# Fitting a helical minibinder to a Daphnia CUB domain

The surface covered by the binder was a patch of β-strands and neighbouring loops on a CUB domain-containing protein from Daphnia. It mixed leucine, valine and proline side chains with polar and charged ones. The binder, 92 residues long, lay against it with its second and third helices.

Target sequence: MIQFRTPEIKNSKTFNWRITTITPTVQYLVGEKGTLKSPNYPATYPDSSDFRWNIVTAPHTKIQLLFALLETQEEFDFLYVYDGPTINSQLLLEKSGSEPLPFAVNSSTNQVLVRLTSDEAKAFPGFLAVYSTL

Starting binder sequence: EEEEEEEEEELSKEEKKQIMADIFEEMLLVLMELKDKELMKEFAIDFKEMFKSLGSEDFGEMLEKMKEKFEEILERHEEEKEEEEEEEEEEQ

A model of the two together, with the target as the first chain:
Amino acid sequence: MIQFRTPEIKNSKTFNWRITTITPTVQYLVGEKGTLKSPNYPATYPDSSDFRWNIVTAPHTKIQLLFALLETQEEFDFLYVYDGPTINSQLLLEKSGSEPLPFAVNSSTNQVLVRLTSDEAKAFPGFLAVYSTL
Amino acid sequence: EEEEEEEEEELSKEEKKQIMADIFEEMLLVLMELKDKELMKEFAIDFKEMFKSLGSEDFGEMLEKMKEKFEEILERHEEEKEEEEEEEEEEQ
Repeated sequence: MIQFRTPEIKNSKTFNWRITTITPTVQYLVGEKGTLKSPNYPATYPDSSDFRWNIVTAPHTKIQLLFALLETQEEFDFLYVYDGPTINSQLLLEKSGSEPLPFAVNSSTNQVLVRLTSDEAKAFPGFLAVYSTL
Repeated sequence: EEEEEEEEEELSKEEKKQIMADIFEEMLLVLMELKDKELMKEFAIDFKEMFKSLGSEDFGEMLEKMKEKFEEILERHEEEKEEEEEEEEEEQ
């Protein structure tokens, strides 16, 4: 069963219970390979945002992500990668700032969540990444 | 008369950046299939250098350089794969 079929998650413009609410924007990437990038890349990503990419591949496969480019506001804007479909999954990566060299992240499951959060100030180009099935 | 499908018109710097990023994205996807992280990292580093020089070089020439580098990477991958296969067969 595909858990990314949650209407309330896709339409997170509805009123959520939180004081400093940032409504997540979730994209689902279904396929054996693909790309993902921060909003507006190569221009700068929006302020005060929580963007999520849920990658789903065939059962019994694993995912390799390569982040070719990463540039965010160090210590304020973060890239996260979770080994599974939610932020409660095991955290594989938490990075902030500029990475001068590309880097890879491998999952242990067929689902990965990539997440980019940004604060109220100073936006950067963000990231460009590709993924494939192992 | 004028065909809006023509890409030879002067593109803004932002449009050129977007085109280069889009092409790079597709090239990376192909390289990811090769499962050779070192070559992908090399290509990404080269892209960053070409991207920085956008505006100081002719755009068509930059696109050709990207294509040539991409093809070079693909060829080197094939050669390295063949070398690895030979070593495994000989030294096992």

Every structure and binding outcome described here was computed, and none was measured.

## Helices 2 and 3 across the strands

Step 1 combined F24A and A44L. The variant's predicted affinity was lower than that of the starting design. Binder Phe24 had rested on target Ala68, Leu69 and Leu128, and binder Ala44 on target Ala68 and Pro102. The variant could not be placed reliably. Removing the ring may have left a hollow, or leucine may have crowded a tight spot.

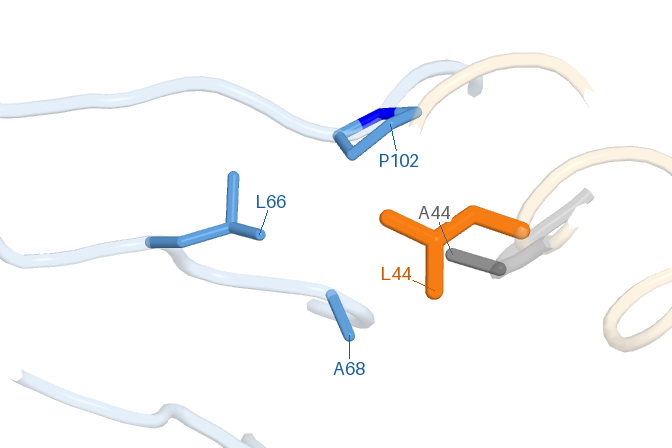
A44L near target Leu66, Ala68 and Pro102, with the old side chain gray, the new one orange and target residues blue. Dashes in these pictures mark polar contacts in a single prediction; the text follows the consensus of the predictions, so the two can differ.

Step 2 tried K17F with K37R: a probable impairment, according to the prediction. Binder Lys17 had lain against target Pro42, and binder Lys37 against target Gln64. Both replacements were bulkier, but with no dependable model of the complex, the cause stayed unclear.

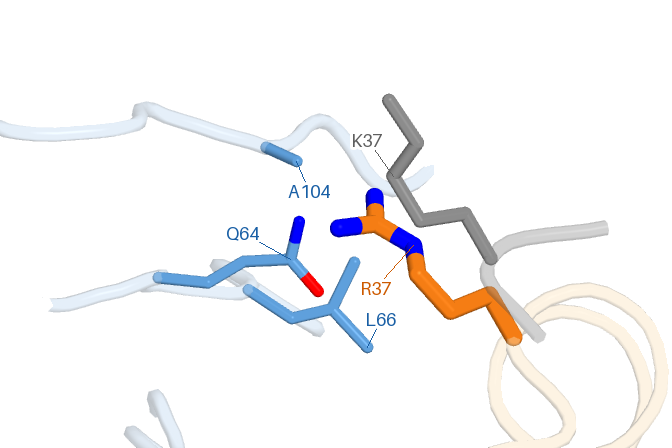
K37R near target Gln64, Leu66 and Ala104.

Step 3 paired D22N with E33M, and the variant was predicted to bind more weakly than the start. Binder Asp22 and Glu33 had formed salt bridges with target Lys37 and Lys33, respectively. The new binding position was uncertain, but neither neutral replacement could have kept its charge pair.

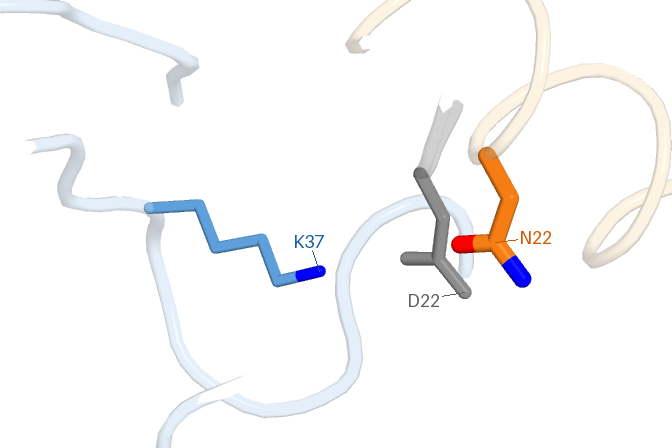
D22N near target Lys37.

Step 4 introduced E25D and L29F, and modelled affinity fell far below the starting level. Binder Glu25 had hydrogen-bonded to target Thr35, paired with Lys37 and leaned on Leu128. Binder Leu29 had covered target Lys33, Gly34 and Thr35. No trustworthy arrangement emerged; aspartate may have been too short, or phenylalanine too large.

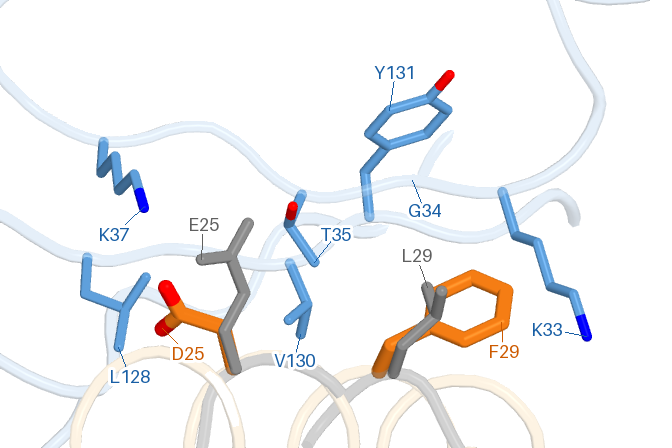
L29F and E25D, overlaid on the earlier design's pose, near target Lys33, Gly34, Thr35, Lys37 and Leu128.

Step 5, F24L with E33V, was a likely setback in computed binding. Leucine kept binder position 24 nonpolar but offered less surface than the ring to target Ala68, Leu69 and Leu128. Valine could not pair with target Lys33. The model left the new contacts unresolved.

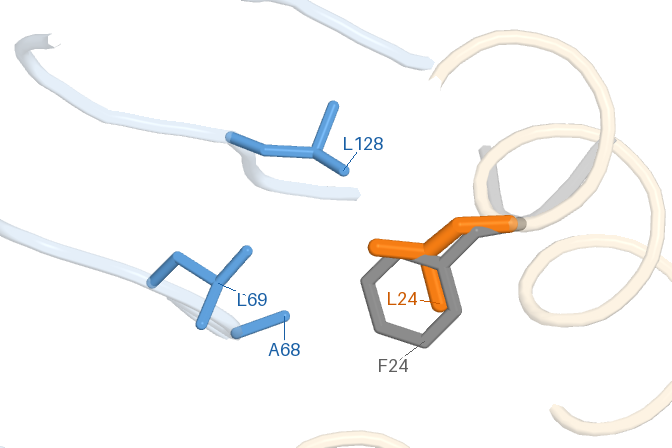
F24L near target Ala68, Leu69 and Leu128.

Step 6 made Q18Y and L29Q, giving a variant expected to bind more weakly than the start. Binder Gln18 had only grazed target Lys37, Tyr41 and Pro42, while binder Leu29 had sat against the strand around Gly34. Glutamine perhaps suited that flat spot less well, although the variant's placement was too uncertain to tell.

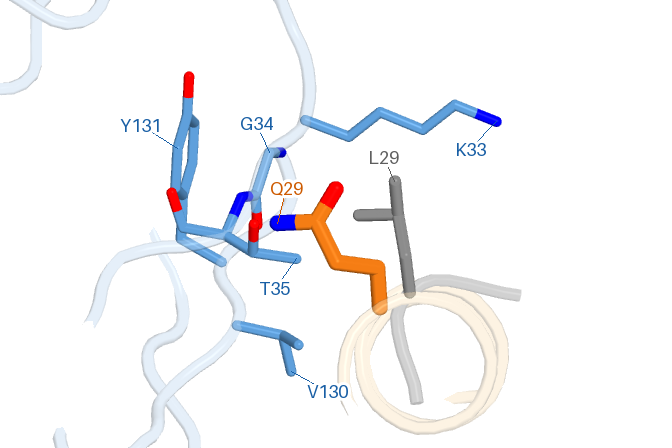
L29Q, overlaid on the earlier design's pose, near target Lys33, Gly34, Thr35 and Val130.

## The middle and far end of helix 2

Step 7 made the single substitution M32A. Predicted affinity was far higher than at the start, and this became the best design so far. Binder Met32 had pressed against target Gln64, Leu65, Val130, Tyr131 and Ser132, whereas alanine only brushed the last three. Elsewhere, binder Lys41 gained target Phe103, and binder Phe24 lost Leu69. Methionine had probably been too bulky for the helices to settle: a side chain can touch many residues and still fit poorly.

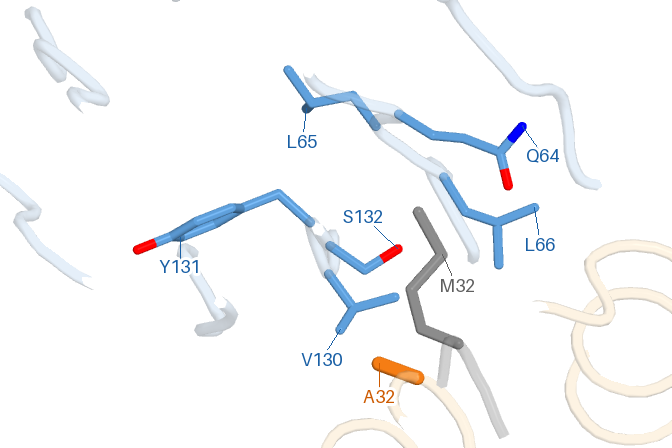
M32A near target Gln64, Leu65, Val130, Tyr131 and Ser132.

Step 8 added L29H and I45G to that design: probably a severe impairment, by the prediction. Histidine put a polar ring where binder Leu29 had met the target's Gly34 strand. Glycine removed the binder side chain that had covered target Leu101 and Pro102, and it also tends to destabilize helices. No reliable complex was obtained.

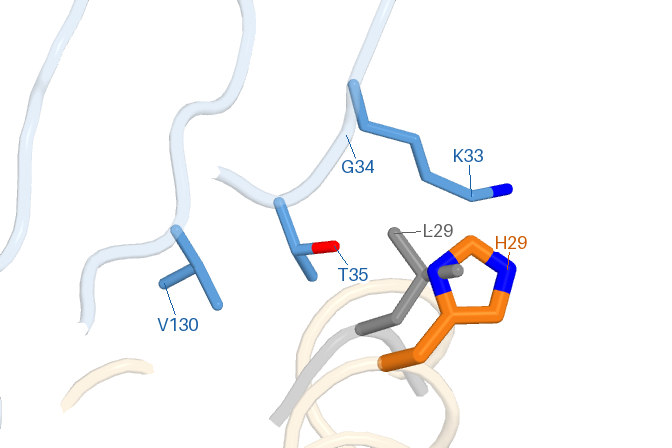
L29H near target Lys33, Gly34, Thr35 and Val130.

Step 9 combined E25L and I45Y, and the variant was predicted to bind more weakly than the best design so far. Binder Leu25 still lay against target Thr35, Lys37 and Leu128, but without glutamate's hydrogen bond and salt bridge. Binder Tyr45 found no lasting contact. Packing gained elsewhere, including binder Leu29 on target Val130, apparently did not make up for the losses.

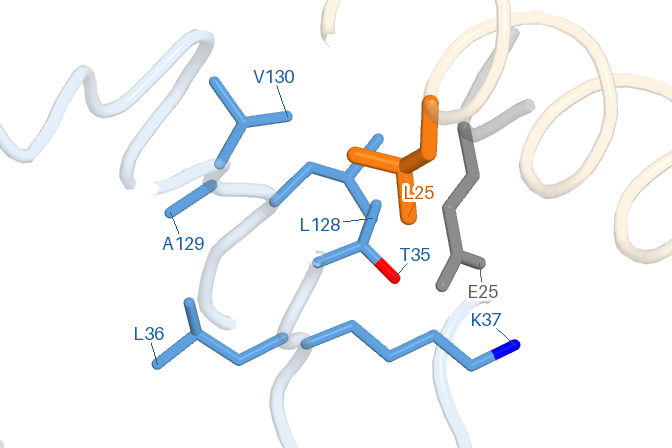
E25L near target Thr35, Lys37, Leu128 and Val130.

## The proline-bearing loops and their neighbours

Step 10 brought in Q18V and K48M, with lower computed affinity than the best design so far. Binder Gln18 had been hydrogen-bonding to the backbone of target Tyr41, and binder Lys48 to that of Glu99 and Pro100. Valine touched target Pro42 and methionine kept Leu69, but neither side chain could donate a hydrogen bond, which plausibly explained the decline.

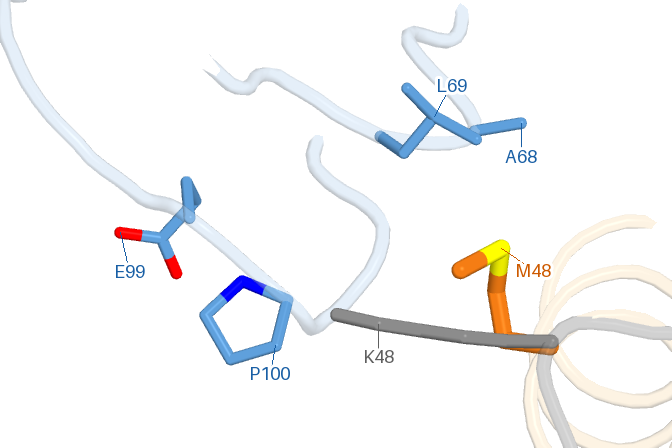
K48M near target Leu69, Glu99 and Pro100.

Step 11 tried E33S with K41I: a probable improvement in modelled binding, and both were carried forward. Binder Ser33 exchanged the salt bridge to target Lys33 for a hydrogen bond. Binder Ile41 kept target Leu66 and Pro102 but lost Phe103, placing an uncharged side chain on a nonpolar patch. Binder Phe24 also regained target Leu69, and binder Lys37 reached Ala104. Neither substitution could be credited alone.

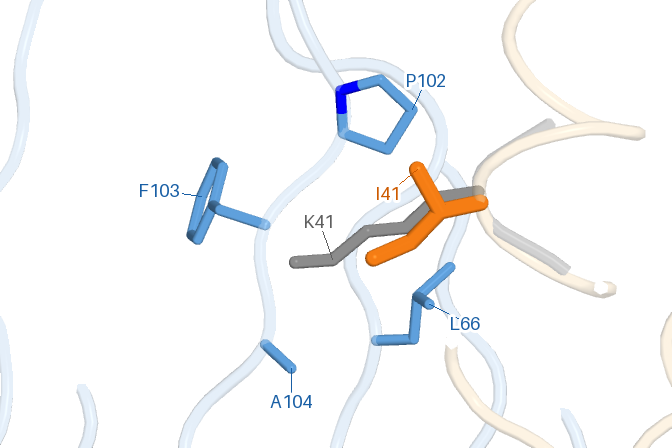
K41I near target Leu66, Pro102, Phe103 and Ala104.

Step 12 made A21V, and the variant was predicted to bind about as well as the best design so far. Like alanine, binder Val21 rested on target Tyr41 and Pro42, and binder Lys17 now met Pro42 too. The extra bulk seemed tolerated without benefit, so alanine stayed.

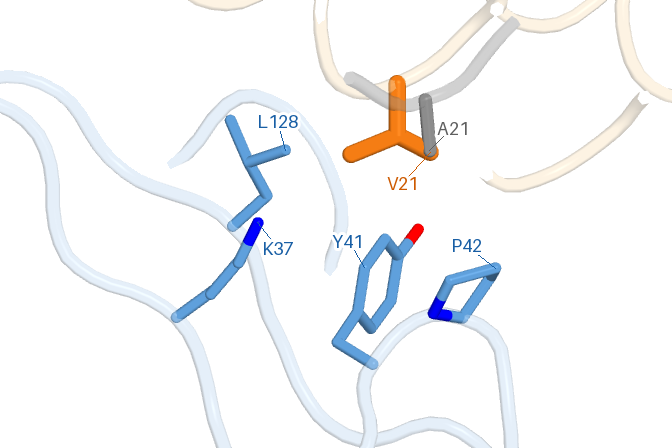
A21V near target Tyr41 and Pro42.

Step 13 combined F24Y and K48G, and expected affinity dropped below that of the best design so far. Binder Tyr24 kept target Ala68 and Leu128 but lost Leu69, while glycine gave up the hydrogen bonds to target Glu99 and Pro100. Binder Phe47 and Phe51 lost their contacts as well, suggesting that this end of helix 3 had loosened.

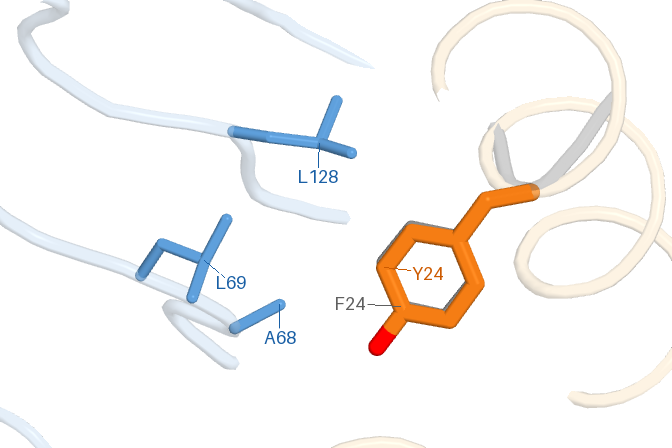
F24Y near target Ala68, Leu69 and Leu128.

Step 14, K17N with E25D, was a probable major impairment in the prediction, with no credible placement on the target. Binder Lys17 had scarcely reached target Pro42, whereas binder Glu25 had engaged Thr35, Lys37 and Leu128. Aspartate had now featured in two steep declines with different partners, suggesting that the right charge was not enough without glutamate's reach.

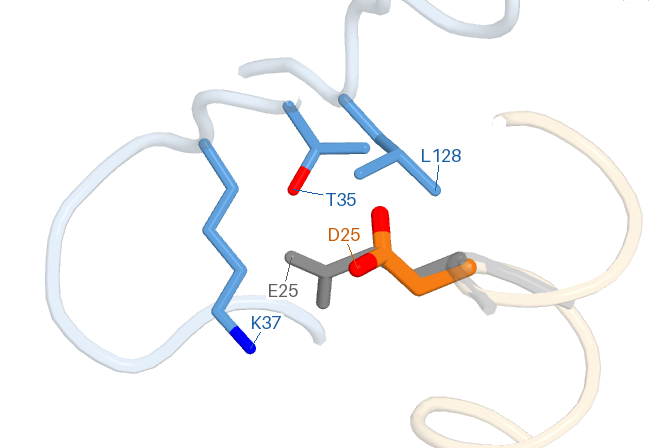
E25D, overlaid on the earlier design's pose, near target Thr35, Lys37 and Leu128.

Step 15 made F51M, and the variant was predicted to bind about the same as the best design so far. Binder Phe51 had touched target Pro42, while methionine made no persistent contact. That peripheral contact apparently mattered little, and the substitution was not kept.

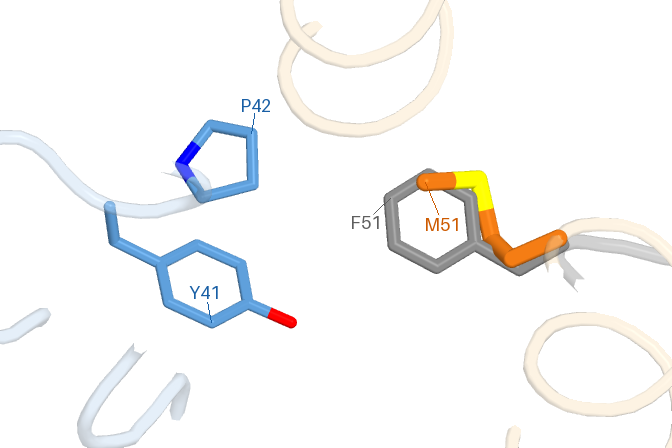
F51M near target Tyr41 and Pro42.

## The edges of the binding site

Step 16 paired K17Q with E25Q, and modelled affinity was lower than that of the best design so far. Binder Gln17 remained as marginal at target Pro42 as lysine had been. Binder Gln25 preserved the packing and the hydrogen bond to target Thr35 but lost the salt bridge to Lys37. The missing charge was the likeliest cause, though it was not tested alone.

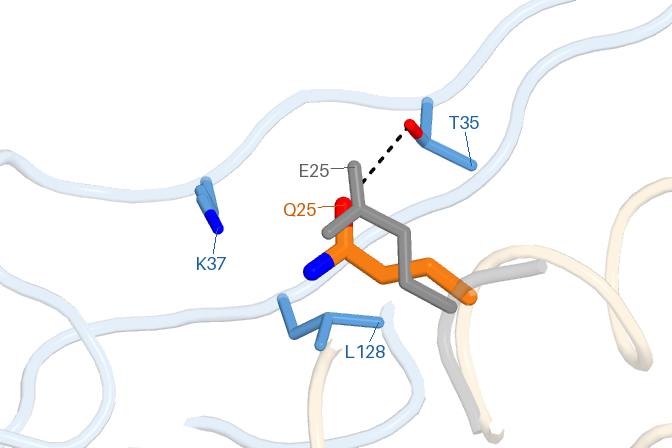
E25Q near target Thr35, Lys37 and Leu128.

Step 17 introduced K17R and K37L: a probable improvement in computed binding, which gave a new best design so far. Binder Arg17 lay against target Pro42 and hydrogen-bonded to its backbone, where lysine had hardly reached. Binder Leu37 retained target Gln64 and Ala104 and added Leu66, a natural nonpolar partner. Either substitution, or both, could have supplied the gain.

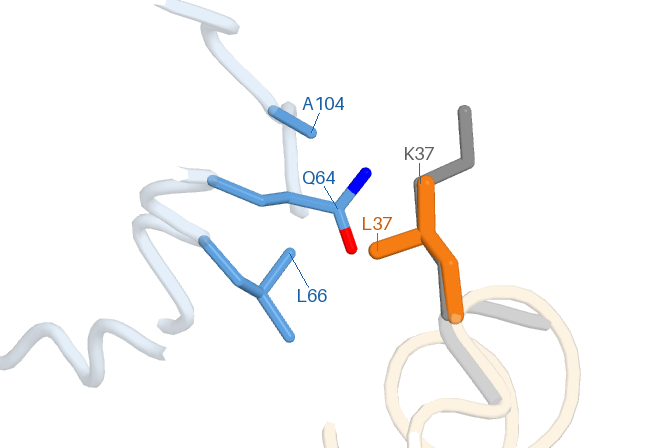
K37L near target Gln64, Leu66 and Ala104.

Step 18 tried I41V with F47D, and the variant was predicted to bind more weakly than the best design so far. Binder Val41 still touched target Pro102, but Asp47 abandoned the ring's contact with target Leu69, which binder Phe51 took up. Binder Arg17, Gln18 and Asp22 also lost their polar links to the target. A charge beside Leu69 may have unsettled the fit, although the smaller valine could have contributed.

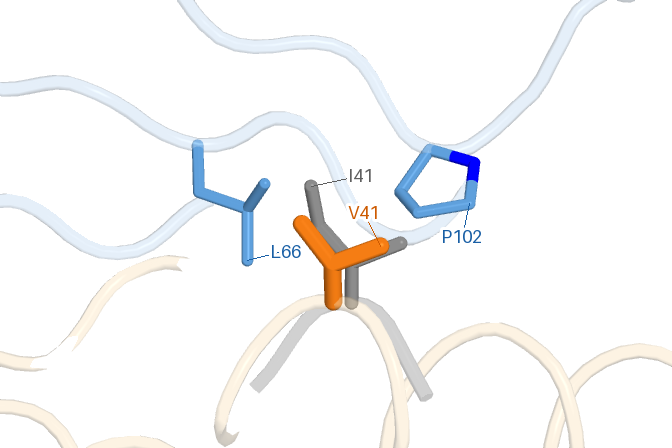
I41V near target Leu66 and Pro102.

## The interface as a whole

The best design overall came from step 17 and carried K17R, M32A, E33S, K37L and K41I. Its interface was modelled with confidence, and it was predicted to bind far better than the start.

Final binder sequence: EEEEEEEEEELSKEEKRQIMADIFEEMLLVLASLKDLELMIEFAIDFKEMFKSLGSEDFGEMLEKMKEKFEEILERHEEEKEEEEEEEEEEQ

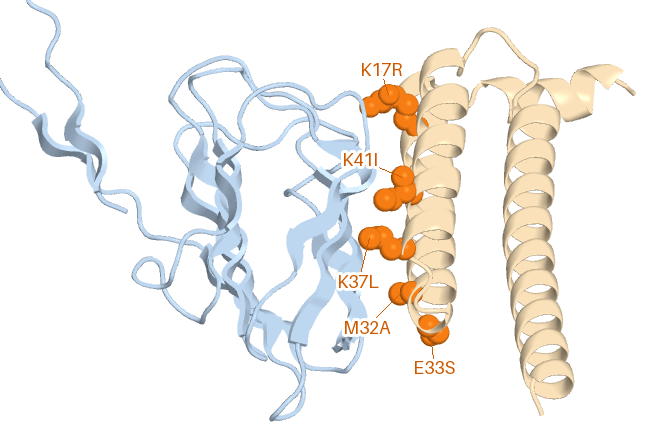
The final complex, with the target pale blue, the binder pale orange and side chains that differ from the start as orange spheres.

The predictions favored a nonpolar core over target Leu66, Ala68, Leu69, Pro102, Leu128 and Val130, supplied by binder Phe24, Leu28, Leu37, Met40, Ile41, Ala44, Ile45 and Phe47. Binder Leu29 covered the target's Gly34 strand. The clearest single lesson was to keep binder position 32 small, as alanine.

Around that core, they favored polar side chains able to reach their partners. Binder Glu25 met target Thr35 and Lys37, Asp22 shared that lysine, and Ser33 met target Lys33. Binder Arg17, Gln18 and Lys48 donated hydrogen bonds to the backbone of the target's loops. Binder positions 21 and 51 tolerated the modest changes tried.

The predictions disfavored methionine at binder position 32. On the less certain evidence of paired substitutions, they also argued against shortening or neutralizing Glu25, replacing Phe24 or Leu29, removing the hydrogen-bond donor at position 48, and putting glycine or aspartate into the nonpolar face of helix 3.